# Mutating a nanobody against RaiA

The target is the ribosome-associated translation inhibitor RaiA from Acetobacteraceae, or possibly one domain of it. Its site spans two helical stretches and the neighbouring strands and loops. All structures are computed, and each change in binding is a prediction rather than a measurement.

Target sequence: MQPKPPTDGDAASRIIVSGHQVDVGDALRAHATEQLEALGRKYFDKAEDATCTFSRTGKGGFGCTIRVHSGRGLYFDGEAEHAAAPGAFAQALEHVAKQLRRRKRELREDKPVNPTRDGVL

Starting nanobody: EVQLQASGGGLVQAGGSLRLSCAASRSISSFLGAGWYRQAPGKQRELVASIFSTGPAIYPDSVKGRFAISRDNAENTVYLQMNSLKPEDTAVYYCNTIISPRRSFWGQGTQVTVSS

In silico complex, binder last:
């Protein structure tokens, strides 16, 4: 059974921050959640769902993967690697933000028909 | 360019404590974050603490609960408080700072030796 897609009008954002070989504590979880909530308020009329995963790289650094769900079955992904977790998070967040800015511009232009897109951008 | 001076290393008995300091040559208030790393002889450099400019910190399991990273923006210094030290913590400790997503700087190392 495939899970149901999220529906418009969900009352609250669901933001999950996790780690693979990275122990994500309450302070980091709160920080990442706050940043992702701010991103969502800027670009969405309703609450968004998001995940943010910190990981370790094989060279002693960090990876960060962020996925934001728009509530219309669209996902926006950003990922980055950096020697330090703050750098990985900042770069991944910027990648998502760039995609969201592009999507917001497209919706304002009232494009006639959205083509099917592979990359859920 | 940012110059970083790490200090506070030395010889300590197991169970003891040390506080490392990493002084920056300019204001750190706008940096994205900082970190402490260590390298034992014959091993690769490994993370021991990373801190976001907004306060959150990350530690590997090997030091969690024993080490604490902090920042003092007024003194332009990043600290590592090391408690309950073990011989396995013996290494050269290095600090770094992250100015922006693509700019970071490393300090010189300070030796920490923990005797049993």

Numbering runs sequentially along each chain, not by an antibody scheme. Every mutation is in the binder, and each mutant is compared with the parent, the best design so far. Mutations are carried forward only when a mutant becomes the parent.

## CDR2 and its surroundings

The mutant p.Leu32Pro + p.Pro56Leu is predicted to bind worse. In the parent, Pro56 of CDR2 lies against target Ala27, Leu28 and His31, while Leu32 of CDR1 grazes target Pro86 and Ala90. The mutant has no reliable pose, perhaps because removing one proline and adding another reshapes both loops.

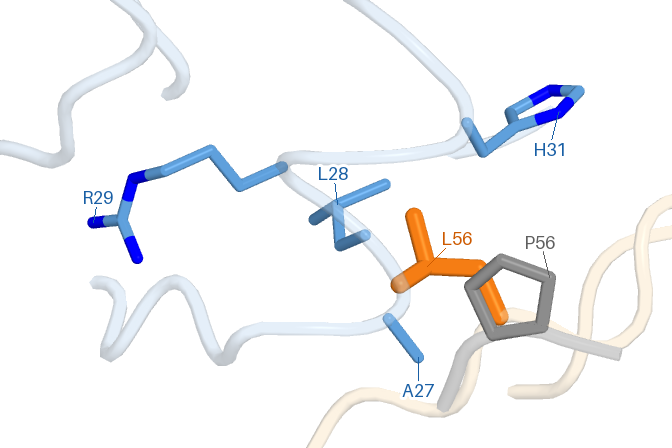
The mutation p.Pro56Leu by target Ala27, Leu28, Arg29 and His31, with the old side chain gray, the new one orange and the target's residues blue. In every panel, a dashed line is a polar contact in that particular model; the description keeps to bonds found in a majority of the models.

With p.Ser50Asn + p.Ile51Phe, computed binding goes down. Both parent residues, in CDR2, lightly touch target Pro86, and Ser50 also skirts target Ala84 and Ala85. The larger side chains may crowd this spot, but no dependable complex emerges to show it.

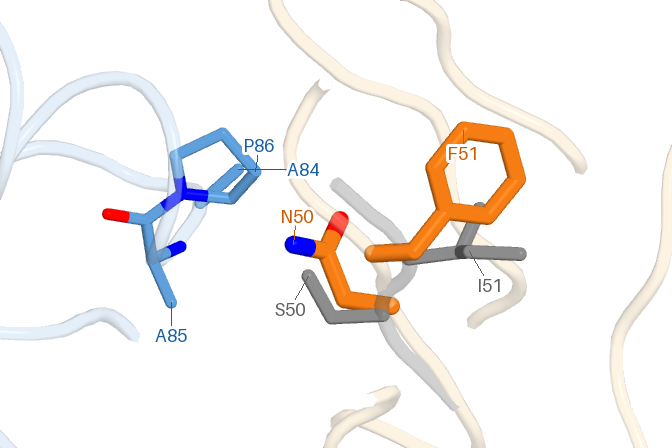
The pair p.Ser50Asn + p.Ile51Phe near target Ala84, Ala85 and Pro86.

The combination p.Leu32Ile + p.Pro56Leu underperforms in silico. Its placement is uncertain even with a conservative change at 32. Suspicion therefore falls on exchanging the compact Pro56 ring for a flexible leucine, although that mutation is not tested alone.

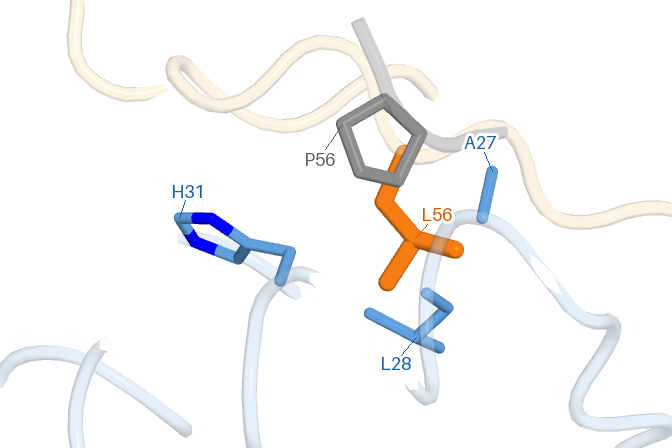
The mutation p.Pro56Leu beside target Ala27, Leu28 and His31.

By the model, p.Ser50Gly + p.Thr54Ile is less likely to bind. Binder Thr54, in CDR2, packs against target His31 and hydrogen-bonds to it. Isoleucine lacks the necessary hydroxyl and glycine may loosen the backbone, so either could explain the unsettled pose.

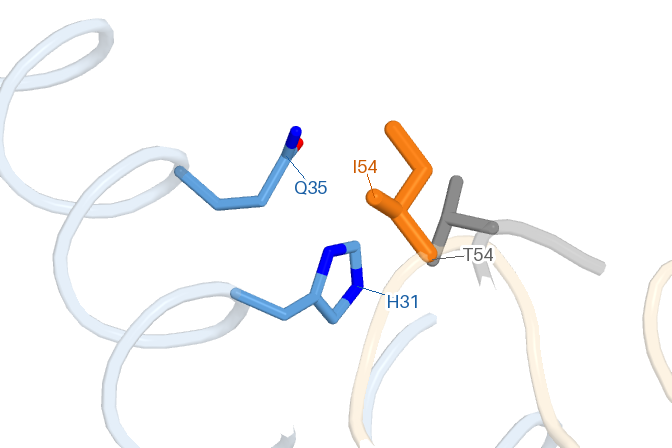
The mutation p.Thr54Ile by target His31 and Gln35.

Computed binding also falls for p.Phe52Ser + p.Thr54Tyr. Phe52 of CDR2 nestles among target Leu28, His31, Phe54, Ala85, Pro86 and Phe89. Serine cannot fill this largely hydrophobic hollow, and tyrosine adds bulk next to it. No convincing complex results.

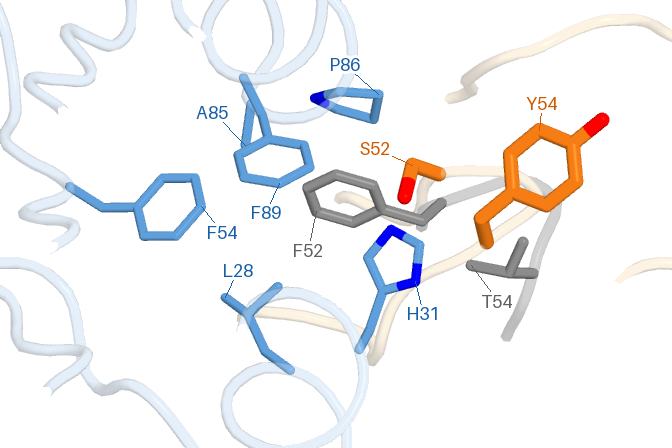
The pair p.Phe52Ser + p.Thr54Tyr among target Leu28, His31, Phe54, Ala85, Pro86 and Phe89.

The mutant p.Leu32Arg + p.Ser50Gly is predicted to bind worse. The parent residues only brush the target near its Pro86, so their contacts say little about why the pose becomes doubtful. Arginine may be a poor match for that nonpolar surface.

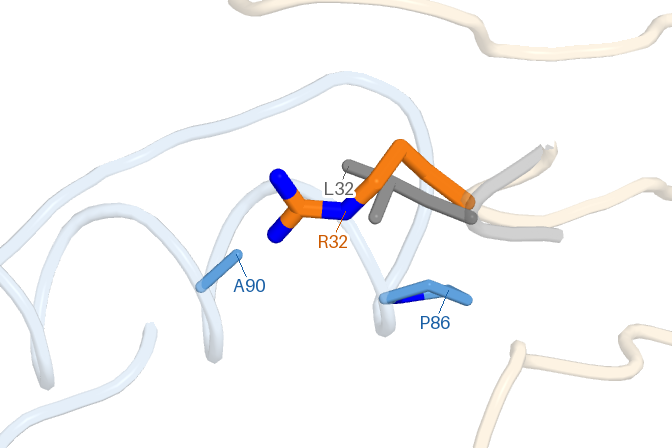
The mutation p.Leu32Arg near target Pro86 and Ala90.

In silico, p.Ser53Asn + p.Pro56Leu underperforms, and the model cannot place it reliably. Ser53 of CDR2 has no lasting contact to lose. Leu56 recurs here with a different partner, strengthening the inference that it fits poorly against the helix carrying target His31.

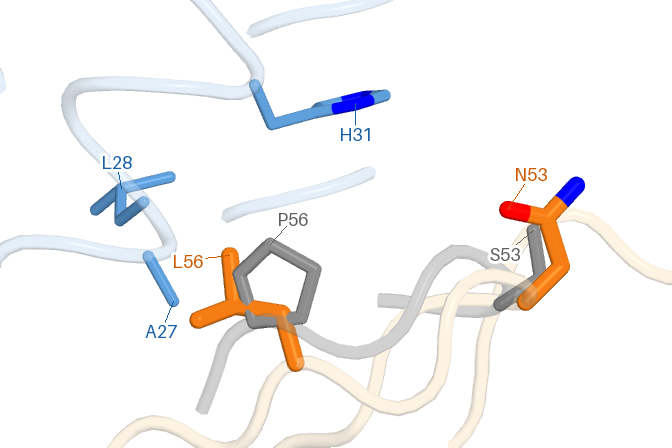
The pair p.Ser53Asn + p.Pro56Leu with target Ala27, Leu28 and His31.

## The hydrophobic hollow and CDR3

The mutant p.Phe52Asn + p.Ile98Val is less likely to bind, by the model. Ile98 of CDR3 rests on target His82 and Ala84, and valine shortens it by one carbon. Replacing the Phe52 ring with a polar amide is more drastic, and is the likelier reason no clear pose is found.

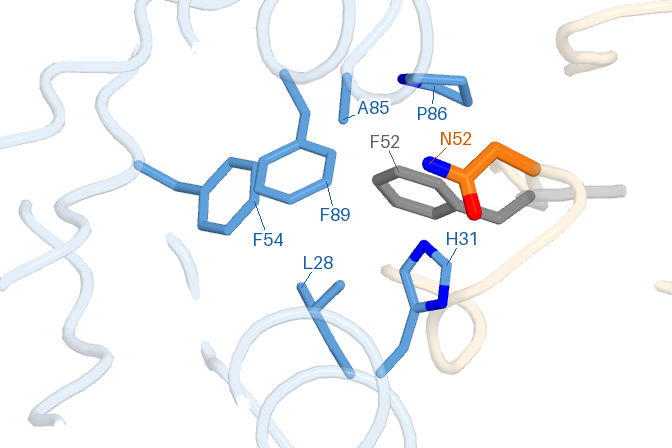
The mutation p.Phe52Asn among target Leu28, His31, Phe54, Ala85, Pro86 and Phe89.

For p.Ile58Tyr + p.Ile98Val, computed binding goes down. Ile58 of CDR2 meets a nonpolar patch formed by target Val22, Leu28 and Phe62. Tyrosine may be too large for it in this orientation, though the mutant's own position is unresolved.

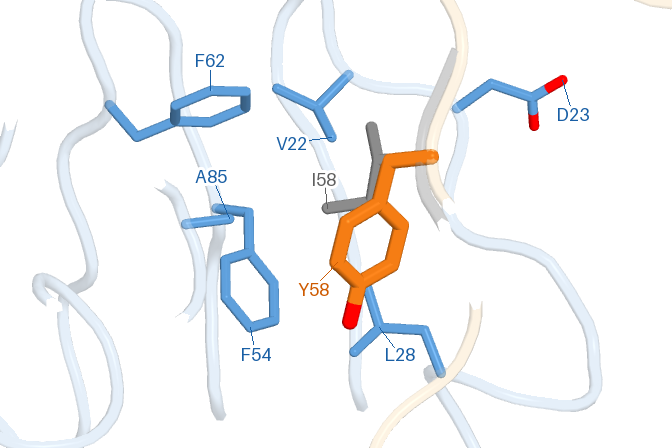
The mutation p.Ile58Tyr by target Val22, Asp23, Leu28, Phe54, Phe62 and Ala85.

Predicted binding is worse with p.Phe52Lys + p.Pro101Ser, which yields no trustworthy pose. Lysine would bring a charge into the hollow. Serine removes a CDR3 proline that leans on target Ala90 and Gln91 and holds the latter by a backbone hydrogen bond. Either could be costly.

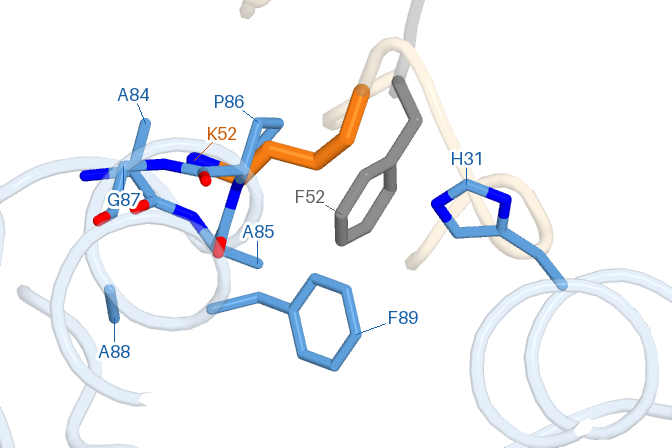
The mutation p.Phe52Lys near target His31, Ala84, Ala85, Pro86, Gly87, Ala88 and Phe89.

The mutant p.Thr54Asp + p.Ile98Val outperforms in silico and becomes the parent. Asp54 keeps both the packing and the hydrogen bond with target His31, and its carboxylate may be a better acceptor than the hydroxyl. Val98 sits against target Gly87 instead of His82 and Ala84. The credit cannot be divided, but valine is evidently acceptable here, which points to its partners in the earlier losses.

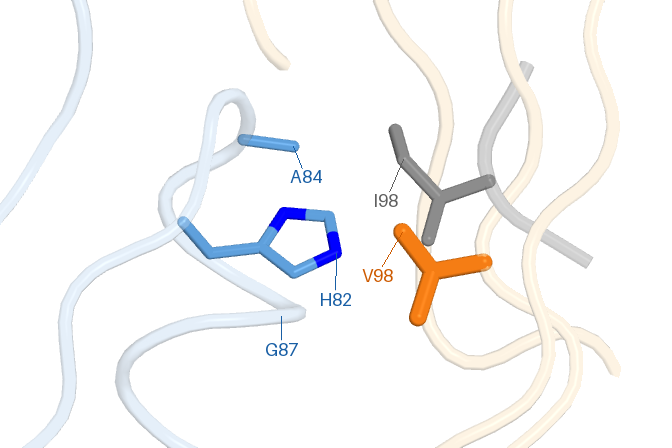
The mutation p.Ile98Val by target His82, Ala84 and Gly87.

Against this parent, p.Ser53Arg + p.Asn96Ser is predicted to bind worse. Ser53 makes no consistent contact, and Asn96 of CDR3 only skims target Ala84. These contacts do not explain why the mutant lacks a settled pose.

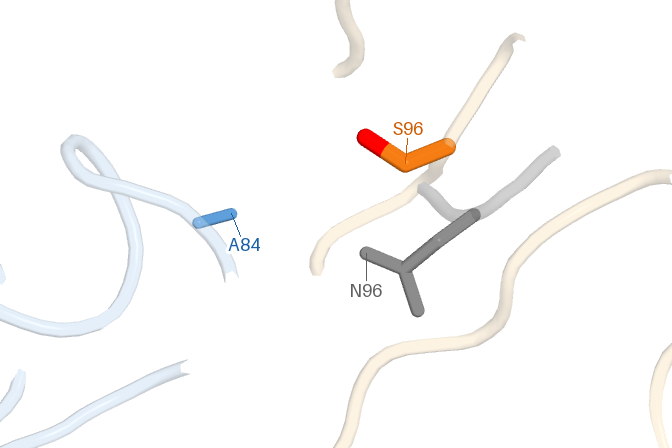
The mutation p.Asn96Ser near target Ala84.

Computed binding drops sharply with p.Ile58Tyr + p.Arg102Ser, and the placement is again uncertain. Serine removes a CDR3 positive charge close to target Lys98, which might be expected to help. Any such relief may be outweighed by forcing tyrosine where Ile58 meets target Val22 and Phe62.

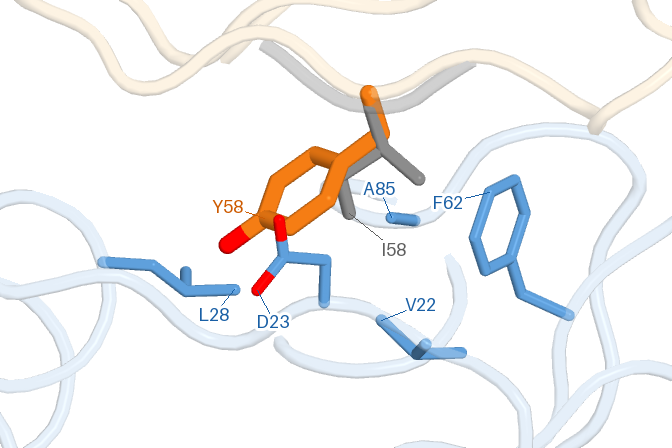
The mutation p.Ile58Tyr among target Val22, Asp23, Leu28, Phe62 and Ala85.

The model finds p.Phe52Ile + p.Ile58Pro far less likely to bind and gives it no credible pose. Isoleucine is hydrophobic but lacks the broad, flat ring that Phe52 offers the hollow. Proline may also distort the backbone facing target Val22 and Phe62.

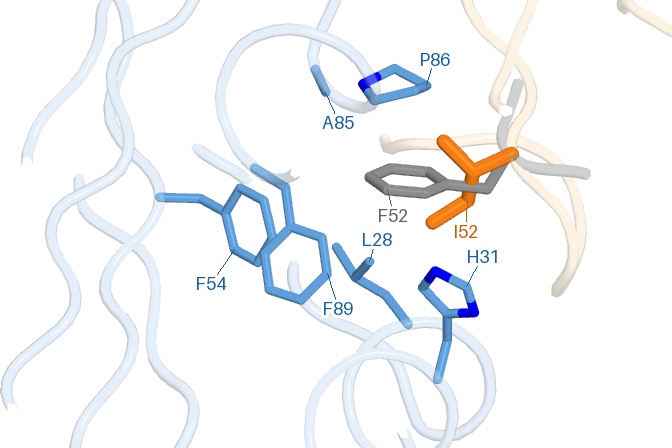
The mutation p.Phe52Ile among target Leu28, His31, Phe54, Ala85, Pro86 and Phe89.

## The two helices and their margins

The mutant p.Gly33Val + p.Pro56Phe is predicted to bind far better and becomes the parent. In CDR1, Gly33 scarcely reaches target Pro86, whereas Val33 packs against target Ala90. Phe56 lies on target His31, leaving the former proline's contacts with target Ala27 and Leu28. An aromatic face may suit histidine in a way leucine does not.

The whole pose shifts as well. Binder Leu32 gains target Ala90 and Glu94, and framework Leu47 trades target Phe62 for Ala84. Framework Tyr37 loses its hydrogen bonds to the backbone of target Ala83 and Ala84. Added packing on the helices plausibly outweighs those losses, though neither mutation is isolated.

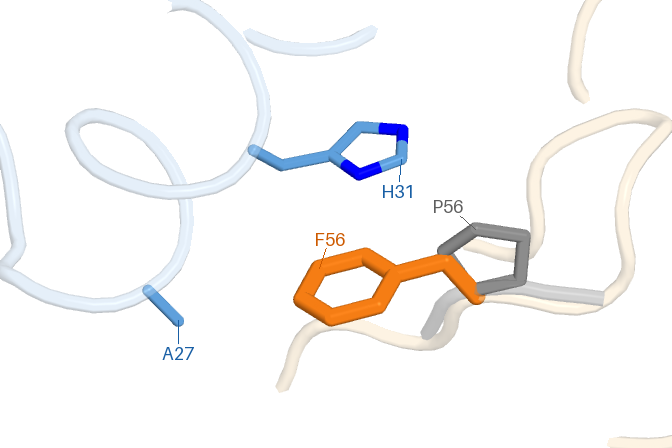
The mutation p.Pro56Phe by target Ala27 and His31, with the old binder laid onto the new pose.

With p.Ile58Tyr + p.Arg103Gly, computed binding is essentially unchanged, and the parent stays. Tyr58 retains the contact with target Leu28, adds Pro86 and hydrogen-bonds to the backbone of target Val24, so the shifted pose apparently has room for it. Position 103 of CDR3 grazes target Gln91 either way. Binder Ser100 gains packing on target Glu94 as Pro101 loses it, and both lose their backbone hydrogen bonds to Gln91, perhaps cancelling the gains.

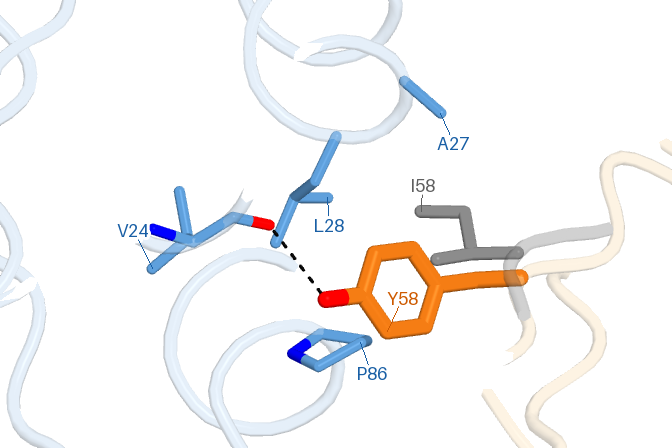
The mutation p.Ile58Tyr with target Val24, Ala27, Leu28 and Pro86.

The double reversion p.Asp54Thr + p.Val98Ile underperforms by a wide margin in silico. In this parent Asp54 hydrogen-bonds to target Gln35, while Thr54 hardly reaches Gln35 or His31. Ile98 adds target Gly87 to valine's contacts with His82 and Gln91, but binder Leu32 loses target Ala90. The lost hydrogen bond may matter, as may extra bulk at 98 disturbing the fit.

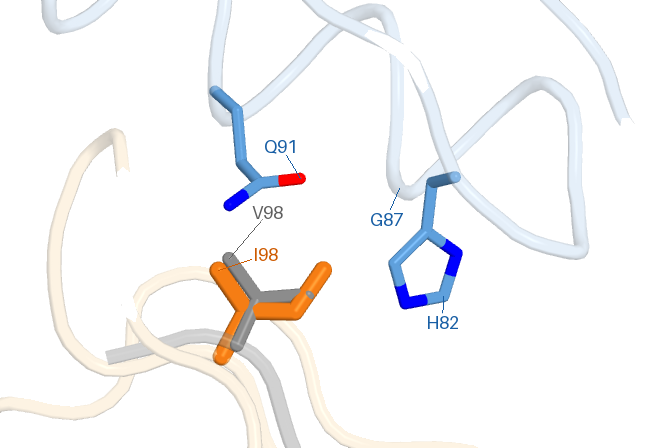
The mutation p.Val98Ile by target His82, Gly87 and Gln91.

By the model, p.Asp54Tyr + p.Phe56His is much less likely to bind. No firm pose is found. Tyrosine removes the carboxylate bonded to target Gln35, and histidine offers target His31 a smaller, more polar ring, so both holds on this helix may weaken together.

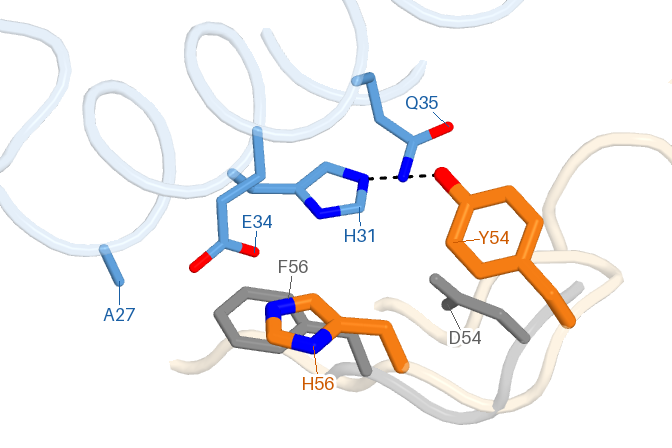
The pair p.Asp54Tyr + p.Phe56His near target Ala27, His31, Glu34 and Gln35.

The mutant p.Ile58Thr + p.Arg103Glu is predicted to bind about as well as the parent, which is retained. Thr58 gives up target Leu28 and only brushes Pro86, while binder Phe52 picks up Leu28 and Val33 gains Pro86, possibly compensating. Glu103 touches target Gln91 as lightly as arginine does, suggesting that charge matters little there.

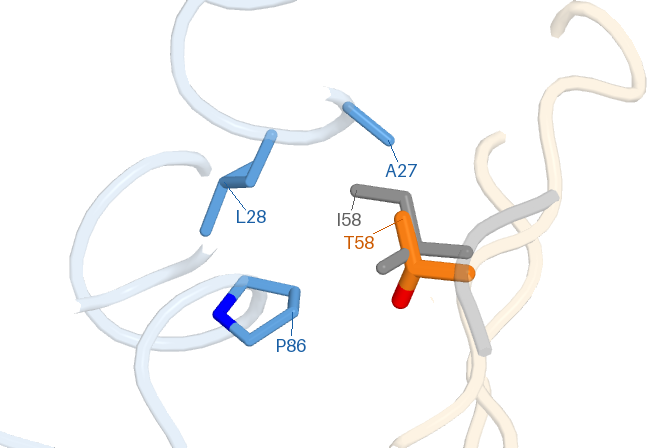
The mutation p.Ile58Thr by target Ala27, Leu28 and Pro86.

## The interface as a whole

The best design carries p.Gly33Val + p.Thr54Asp + p.Pro56Phe + p.Ile98Val. It is predicted to bind far better than the starting nanobody, with a confidently modelled interface.

Final nanobody: EVQLQASGGGLVQAGGSLRLSCAASRSISSFLVAGWYRQAPGKQRELVASIFSDGFAIYPDSVKGRFAISRDNAENTVYLQMNSLKPEDTAVYYCNTVISPRRSFWGQGTQVTVSS

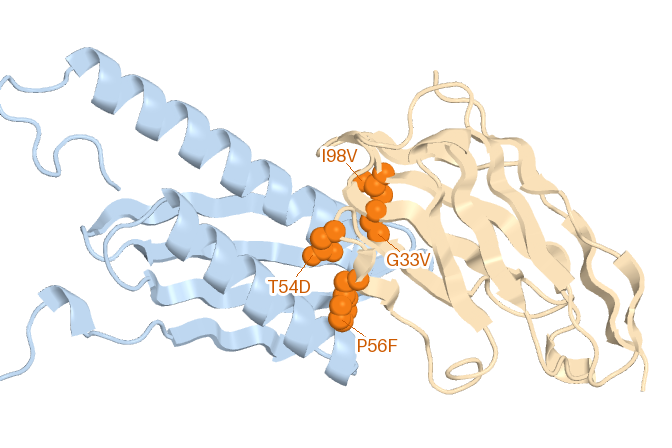
The whole final complex, with the target pale blue, the binder pale orange and side chains that differ from the start as orange spheres.

The predictions favor a binder that grips both helices. In CDR2, they favor phenylalanine at 52 against target His31, Pro86 and Phe89, another at 56 against His31, and aspartate at 54 to accept a hydrogen bond from target Gln35. On the other helix, nonpolar Leu32 and Val33 cover target Ala90, and compact Val98 fits against target Gln91 and the adjacent His82. Binder Asn96 hydrogen-bonds to that histidine, while the backbone at Ser100 and Pro101 holds target Gln91. Framework Tyr37, Leu47 and Trp106 cover the loop at target Ala83 and Ala84.

Positions 58 and 103 appear tolerant in the final pose, although earlier poses seem less forgiving at 58. The predictions discourage replacing Phe52 with smaller, polar or charged residues, placing isoleucine or tyrosine at 54, and using leucine or histidine at 56. Since every mutation is tested with a partner, each of these preferences remains an inference.